# Fitting a helical minibinder to a DUF4183 protein

The starting design is a 66-residue minibinder whose two helices lie across strands and loops of its target, a DUF4183 domain-containing protein from Bacillota.

Starting design: GLSPRQRKMLMAMQAIDELEQEFYYQMKKIKKEAKETGDYKKGRADMKKLMEGHIKDMKQVQKEYS

Target: MATLFKLAITAETVTTVSTNPDVKRFFYTVDPQHIASEVLTIPATAFIDDQDNPVTTITEVTAGNGYYLLFINGALQQETLYTVSTTDVIIQDATNIPEDALVTLIVTNFVPNADSNTTIIT

The two are predicted to dock like this:
């Protein structure tokens, strides 16, 4: 019985070949009050998601398993000009960002073998 | 026309779209080969390499078109 159960779990793990992207989208309209000393600091709670819900935390990229895309009015930004944490997004060189500019952050994480812990019914 | 800035924005979006299409195509190809050969260990290794290359290419697009 235990050997058969172990083989069933192993078979399910072995057949999983996937790296599905998990994409989160965050939108923010620039509020000049968030700009200080040429730095735009956007609290996570100032974003809305693509379902128009307020955001509480920002999804971070898992190290080595994802990437960010950040746009300001559709212009793609270099990764070196911004940082992302669960509590804020910080954008450098913000003096040239127009008022009411739309900031779009797209967070893509890849989740390989996410189903390897699927529950086995006996 | 489009201004030079607008053209750069469109080129960035096109490059991103092309990378996403290629990623999806290669992902399906790797899944198919793993299923056909039964070599899921190789399939997972190939998928990891695909993911790593795609991330590298997306970061290069950010450097080139920003």
């Amino acid at each position: 019985m235990a050997t058969l159960f172990k083989l069933a779990i192993t078979a399910e793990t072995v057949t999983t070949v996937s790296t599905n992207p998990d994409v989160k989208r965050f939108f923010y309209t620039v509020d000049p009050q968030h700009i200080a000393s040429e730095v735009l600091t956007i609290p996570a709670t100032a974003f809305i998601d693509d379902q128009d819900n307020p955001v509480t935390t920002i999804t971070e990229v898992t190290a080595g398993n994802g990437y960010y895309l950040l746009f300001i009015n559709g212009a793609l930004q270099q990764e070196t000009l911004y940082t992302v944490s669960t509590t804020d997004v910080i954008i450098q060189d913000a003096t040239n960002i127009p008022e009411d500019a739309l900031v779009t952050l797209i967070v893509t994480n890849f989740v390989p073998n996410a189903d390897s812990n699927t529950t086995i019914i006996t | 026309g489009l201004s030079p800035r607008q053209r750069k924005m469109l080129m960035a979006m096109q490059a991103i779209d092309e990378l996403e299409q290629e990623f999806y195509y290669q992902m399906k190809k790797i899944k198919k080969e793993a299923k056909e050969t039964g070599d899921y260990k190789k399939g997972r290794a190939d998928m990891k390499k695909l993911m790593e290359g795609h991330i590298k290419d997306m970061k290069q697009v950010q450097k080139e078109y920003s």

The binder's ends sit by the target stretch from Tyr67 to Glu79, its helix midpoints cover target Phe110, and the region where the helices join meets target Thr13 to Thr19.

All structures here, and every verdict on binding, are computed rather than measured. Each trial makes swaps in the parent, the best design so far. Swapped residues always belong to the binder.

## Trial 1

Q: Val61 grazes target Leu76, while Gln62 touches target Leu69 and Leu76 and hydrogen-bonds to Tyr82 and the Tyr68 backbone. What do Val61Phe and Gln62Phe do?

A: They are expected to reduce affinity sharply, so the parent stays. No reliable complex emerges, perhaps because adjacent rings crowd the site while removing glutamine's hydrogen bonds.

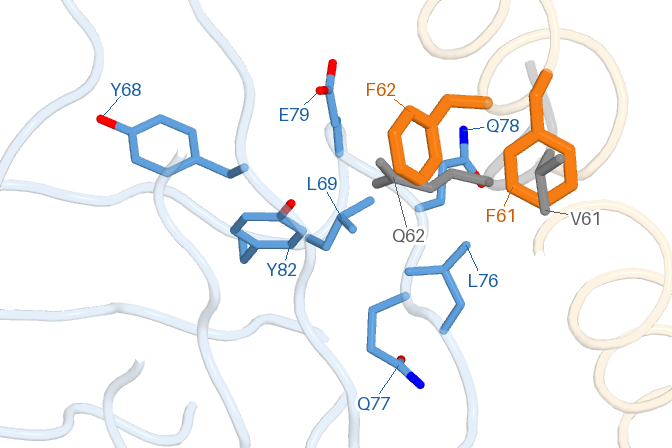
Val61Phe and Gln62Phe near target Tyr68, Leu69 and Leu76, with old side chains gray, new ones orange and target residues blue. The close-ups each come from a single predicted structure, whose polar contacts are dashed; a bond that most other predictions lack is treated as absent in the text.

## Trial 2

Q: Tyr40 rests against target Val14, Thr15 and Val17, and Met47 against target Val17, Ser18 and Thr19. How do Tyr40Glu and Met47Ala fare?

A: Predicted binding is about unchanged, and the parent is kept. Glu40 hydrogen-bonds to target Thr16, while Ala47 only brushes the surface. Either the new bond offsets lost packing, or the larger side chains contribute little.

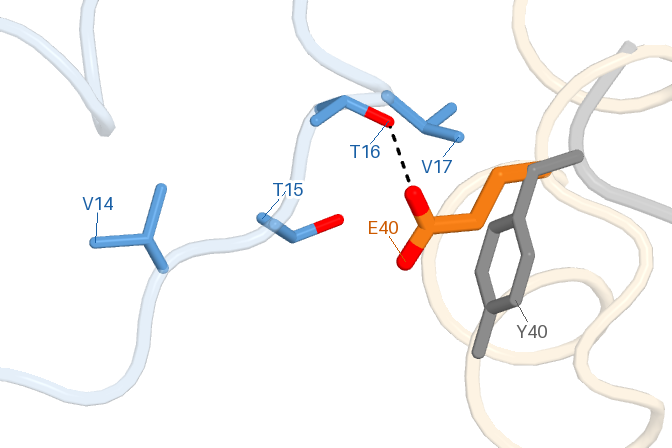
Tyr40Glu beside target Val14, Thr15, Thr16 and Val17.

## Trial 3

Q: Ile30 just reaches target Val17, and Gln62 sits by target Tyr68, Leu69 and Leu76. What follows from Ile30Glu with Gln62Tyr?

A: The variant comes out far behind in the prediction, with no dependable placement. A second aromatic at 62 suggests that rings fit poorly there, though Glu30 may also matter.

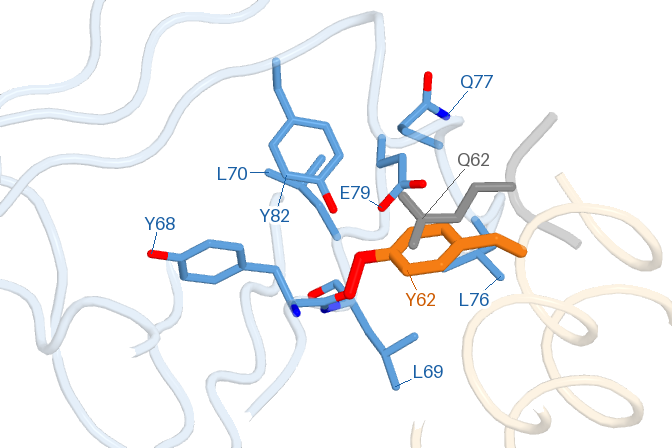
Gln62Tyr among target Tyr68, Leu69, Leu76 and Tyr82.

## Trial 4

Q: In the second helix, Ile55 contacts target Asn65, Gly66 and Phe110, and Met58 leans on target Tyr67. What about Ile55Thr plus Met58Phe?

A: This pair is predicted to impair binding severely, and its position on the target is uncertain. Threonine offers less nonpolar surface, and a rigid ring may not fit where methionine bends.

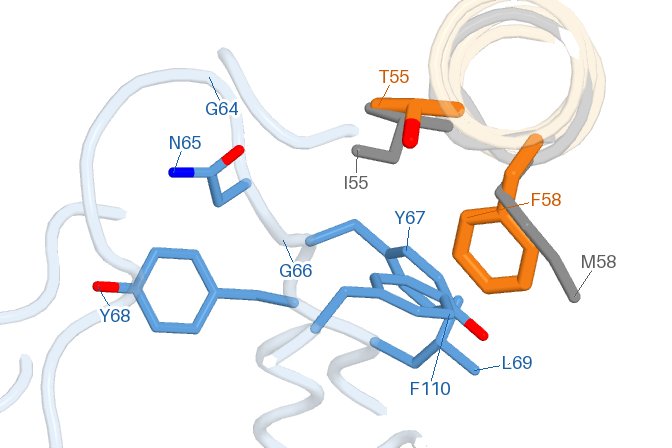
Ile55Thr and Met58Phe, overlaid on the parent's pose, near target Asn65, Tyr67 and Phe110.

## Trial 5

Q: Lys31 touches target Ser18, Tyr40 covers target Val14, Thr15 and Val17, and Met51 meets target Phe110. How do Lys31Glu, Tyr40Val and Met51Lys compare?

A: Together they are expected to enhance affinity, and this becomes the parent. Glu31 skims target Ser18, and Val40 contacts target Thr13. Lys51 still lies against target Phe110 and adds a hydrogen bond to Asn65. Its long carbon chain and charged tip plausibly suit a ring with a polar neighbor, although no swap is tested alone.

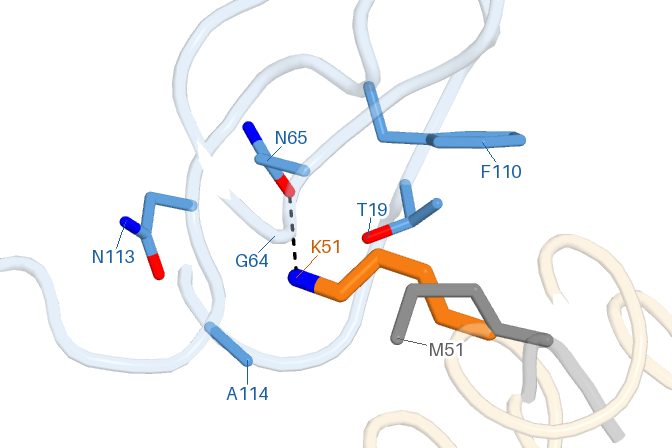
Met51Lys near target Thr19, Asn65 and Phe110.

## Trial 6

Q: Phe23 and Ile55 both contact target Phe110, and Met58 lies on target Tyr67. What happens with Phe23Trp, Ile55His and Met58Val?

A: By the model, this variant is much less likely to bind. It finds no convincing pose, possibly because changing size and polarity together spoils the fit around the target's aromatic rings.

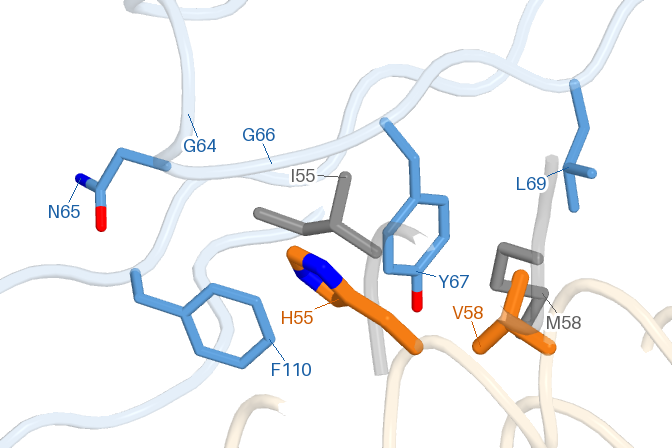
Ile55His and Met58Val beside target Gly66, Tyr67 and Phe110.

## Trial 7

Q: In this parent, Val40 touches target Thr13 and Arg44 touches target Val17. What is the effect of Val40Lys and Arg44Lys?

A: The pair comes out behind in the prediction. Lys40 reaches target Val17 and Lys44 target Thr16, while distant binder Lys59 loses its packing against target Glu79. That may reflect a shift of the whole helix.

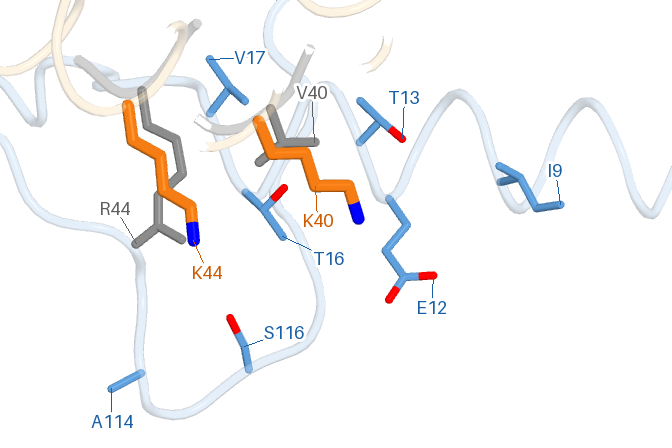
Val40Lys and Arg44Lys near target Thr13, Thr16 and Val17.

## Trial 8

Q: Ile16 sits against target Leu69, Lys35 grazes target Thr13, and Met47 contacts target Val17 and Thr19. Where do Ile16Ala, Lys35Glu and Met47Tyr lead?

A: A large drop in affinity is expected, and no trustworthy interface forms. Alanine probably gives up hydrophobic contact, while tyrosine may be too bulky at 47.

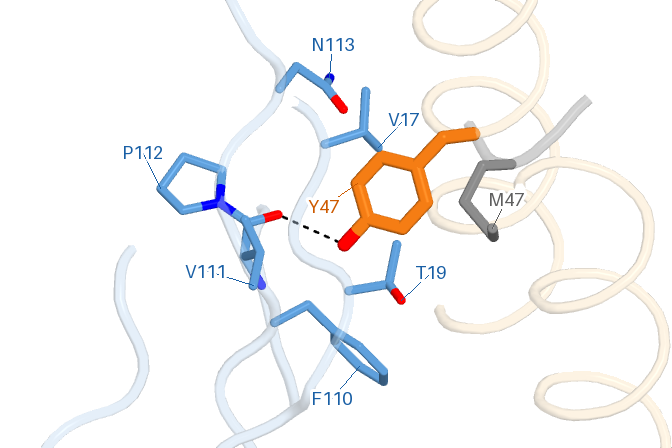
Met47Tyr near target Val17, Thr19 and Phe110.

## Trial 9

Q: Met9 lies over target Gly74 and Ala75, and Lys59 forms a salt bridge with target Glu79. What do Met9Leu and Lys59Tyr change?

A: They are predicted to impair binding greatly. Leu9 keeps the same partners, and Tyr59 touches target Tyr67 and Glu79 and hydrogen-bonds to the Tyr68 backbone. Losing the charge pair is a plausible cause, which these new contacts apparently cannot offset.

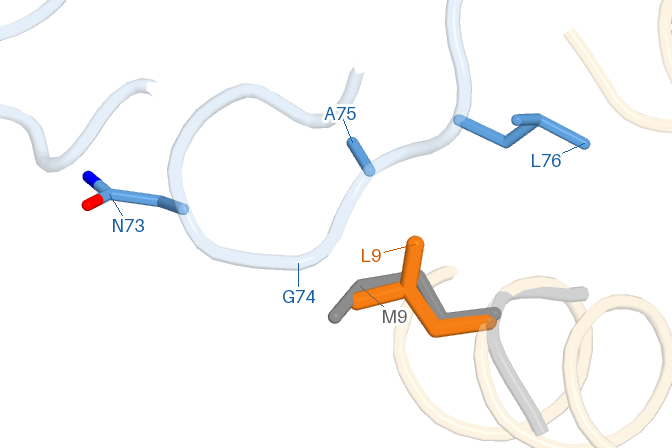
Met9Leu beside target Gly74 and Ala75.

## Trial 10

Q: Arg44 and Met47 both touch target Val17, with Met47 also reaching target Thr19. How do Arg44Asn and Met47Leu perform?

A: The model makes this design less likely to bind. Leu47 contacts target Val17, Ser18 and Thr19, binder Val40 moves from target Thr13 to Val17, and Asn44 scarcely reaches the surface. Taken with trial 7, this suggests that arginine's reach is useful.

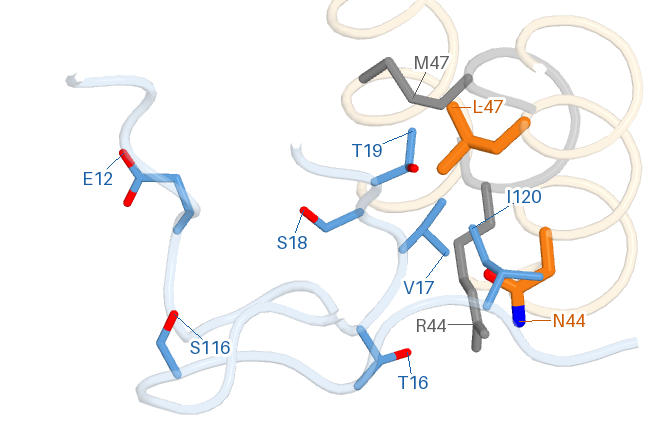
Arg44Asn and Met47Leu along target Thr16, Val17, Ser18 and Thr19.

## Trial 11

Q: Glu31 lightly touches target Ser18, while Ile55 nestles against target Asn65, Gly66 and Phe110. What comes of Glu31Gln and Ile55Ser?

A: The design falls far behind in the prediction and cannot be placed with confidence. Small, polar serine is the likelier cause, since it removes most of a well-seated hydrophobic side chain.

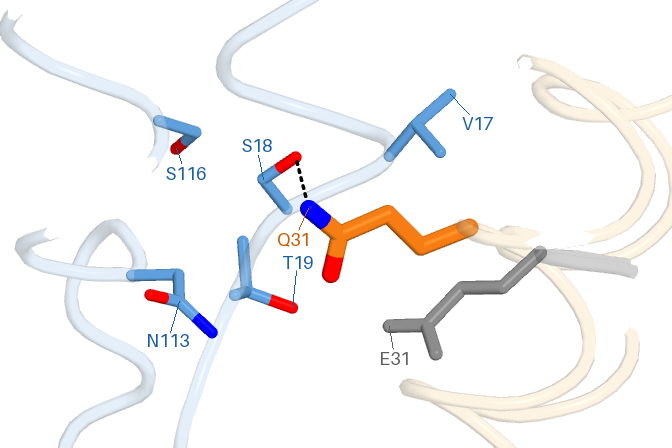
Glu31Gln near target Val17, Ser18 and Thr19.

## Trial 12

Q: Glu31 skims target Ser18, and His54 touches target Tyr67 and Phe110, hydrogen-bonding to the tyrosine. What about Glu31Lys with His54Pro?

A: These swaps are expected to reduce affinity steeply, leaving no credible pose. Lys31 merely restores the starting residue, so suspicion falls on proline, which disrupts a helix's backbone hydrogen bonding.

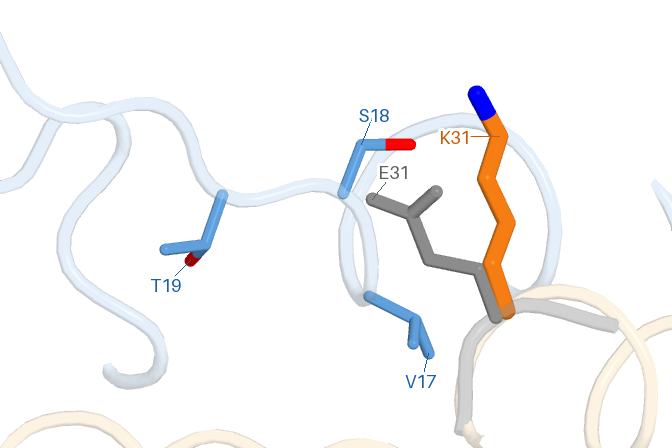
Glu31Lys, overlaid on the parent's pose, beside target Val17, Ser18 and Thr19.

## Trial 13

Q: Ile30 brushes target Val17, and Gln62 contacts target Leu69 and Leu76 while bonding to the Tyr68 backbone. What do Ile30Ala and Gln62Ala do?

A: Binding becomes far less likely by the model, and the docking is unresolved. Alanine may leave a gap beside the target's leucines, and trimming Ile30 could also loosen the binder's fold.

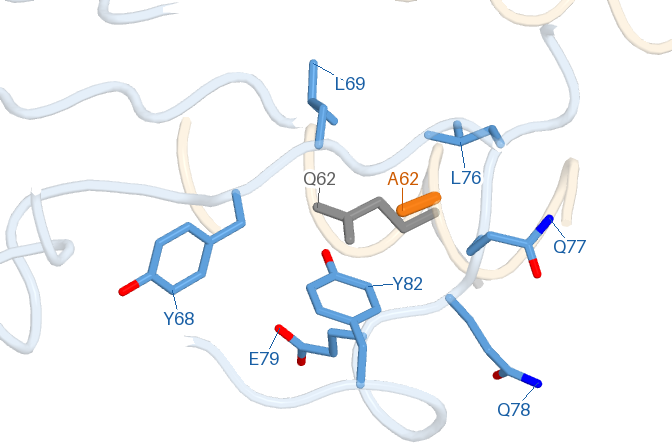
Gln62Ala near target Tyr68, Leu69 and Leu76.

## Trial 14

Q: Glu20 just reaches target Tyr67, while His54 hydrogen-bonds to that tyrosine and touches target Phe110. How do Glu20His and His54Phe fare?

A: They are predicted to impair binding heavily. Yet His20 hydrogen-bonds to target Tyr67, and Phe54 meets both target rings. The contacts do not explain this result.

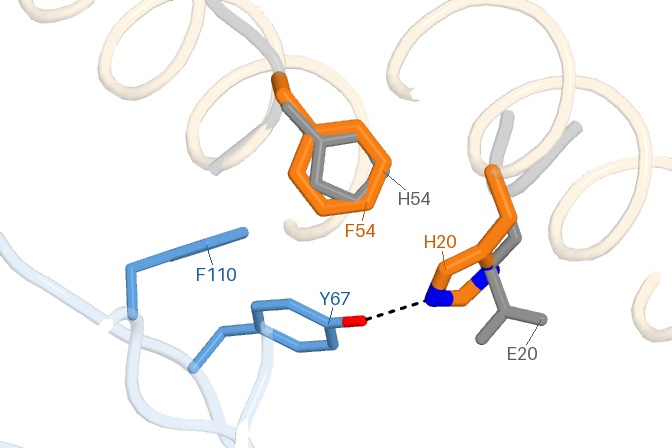
Glu20His and His54Phe beside target Tyr67 and Phe110.

## Trial 15

Q: Lys56 has no lasting target contact, and Gln62 touches target Leu69 and Leu76 and bonds to the Tyr68 backbone. What follows from Lys56Ala and Gln62Met?

A: The pair comes out ahead in the prediction and becomes the parent. Met62 gives up the hydrogen bond but fits against target Tyr67, Leu69, Leu76 and Glu79, and binder Val40 gains contact with target Val17. A flexible nonpolar chain may fill a space too tight for rings and too large for alanine. Ala56 could also help by favoring the helix.

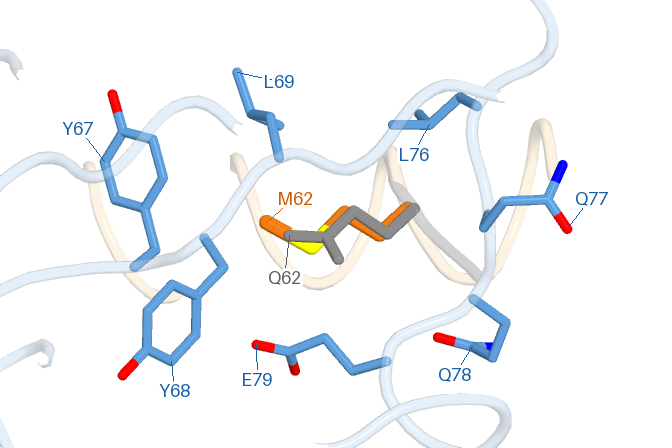
Gln62Met among target Tyr67, Leu69, Leu76 and Glu79.

## Trial 16

Q: Met47 rests on target Val17 and Thr19, and the terminal Ser66 on target Gln77 and Gln78. What happens with Met47Ala and Ser66Gly?

A: The swaps are predicted to improve binding, and both are carried forward. Each new residue only grazes the target, but binder Met27 now reaches target Ser18 and Thr19, and binder Lys51 also reaches that threonine. Binder His54 loses its contacts with target Tyr67, and binder Arg44 its bond to the target Thr16 backbone. Less bulk at 47 may let neighbors settle closer, though the level result in trial 2 suggests that context or Gly66 matters.

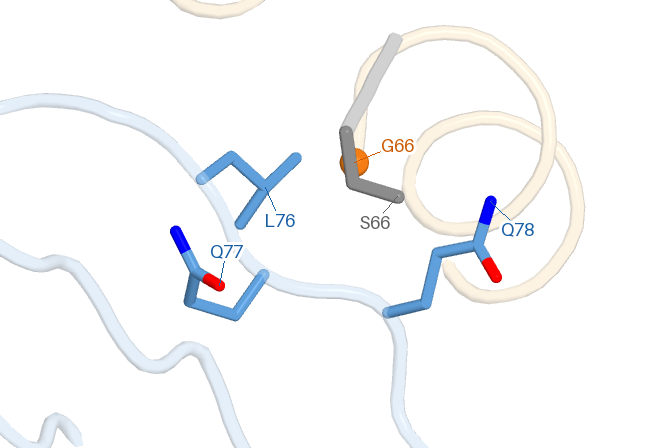
Ser66Gly beside target Leu76, Gln77 and Gln78.

## Trial 17

Q: Ile16 contacts target Leu69, Glu31 now hydrogen-bonds to target Ser18, and His54 touches target Phe110. Where do Ile16Trp, Glu31Met and His54Lys lead?

A: Affinity is expected to fall sharply, so the parent stays. No reliable pose appears. Tryptophan may crowd the interface, methionine cannot replace glutamate's hydrogen bond, and lysine may fit poorly at 54.

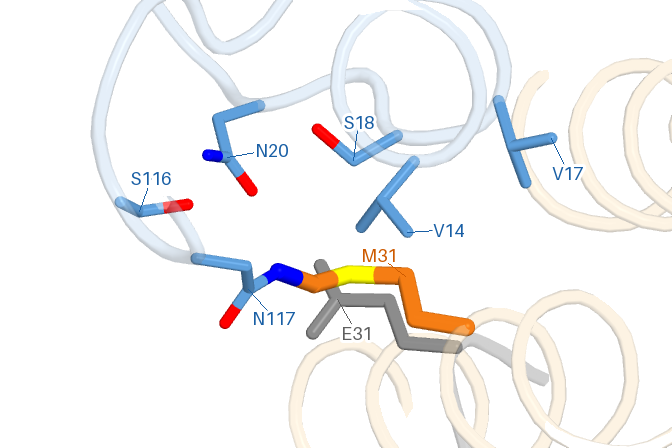
Glu31Met near target Val17, Ser18 and Asn20.

## What this target wants

The best design comes from trial 16 and is predicted to bind far better than the start. It carries Lys31Glu, Tyr40Val, Met47Ala, Met51Lys, Lys56Ala, Gln62Met and Ser66Gly.

Final design: GLSPRQRKMLMAMQAIDELEQEFYYQMKKIEKEAKETGDVKKGRADAKKLKEGHIADMKQVMKEYG

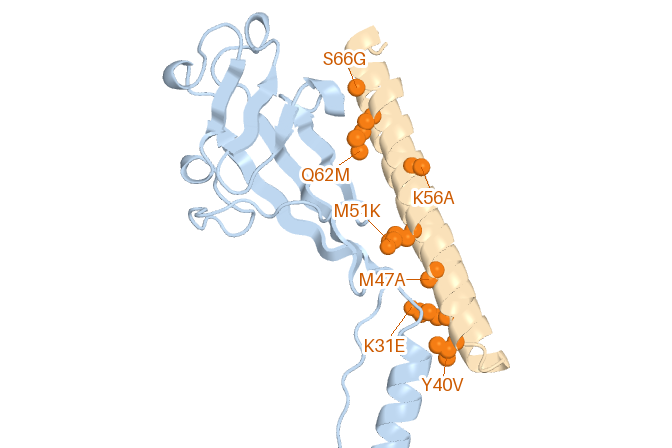
The final complex, with the target pale blue, the binder pale orange and side chains that differ from the start as orange spheres.

The predictions favor a closely fitted nonpolar center: binder Ile16, Met58 and Met62 around target Leu69, and binder Phe23 and Ile55, joined by His54, around target Phe110. Nearby, they favor long charged side chains with polar partners: Lys51 with target Asn65, Lys59 with target Glu79, Arg44 with target Thr16, and Glu31 with target Ser18. Smaller residues suffice at binder positions 40, 47 and 66.

Because swaps always come in groups, advice on single positions is an inference. With that limit, the predictions favor avoiding rings or alanine at 62, polar residues at 55, large size changes at 16, and replacements for Arg44, His54, Met58 or Lys59.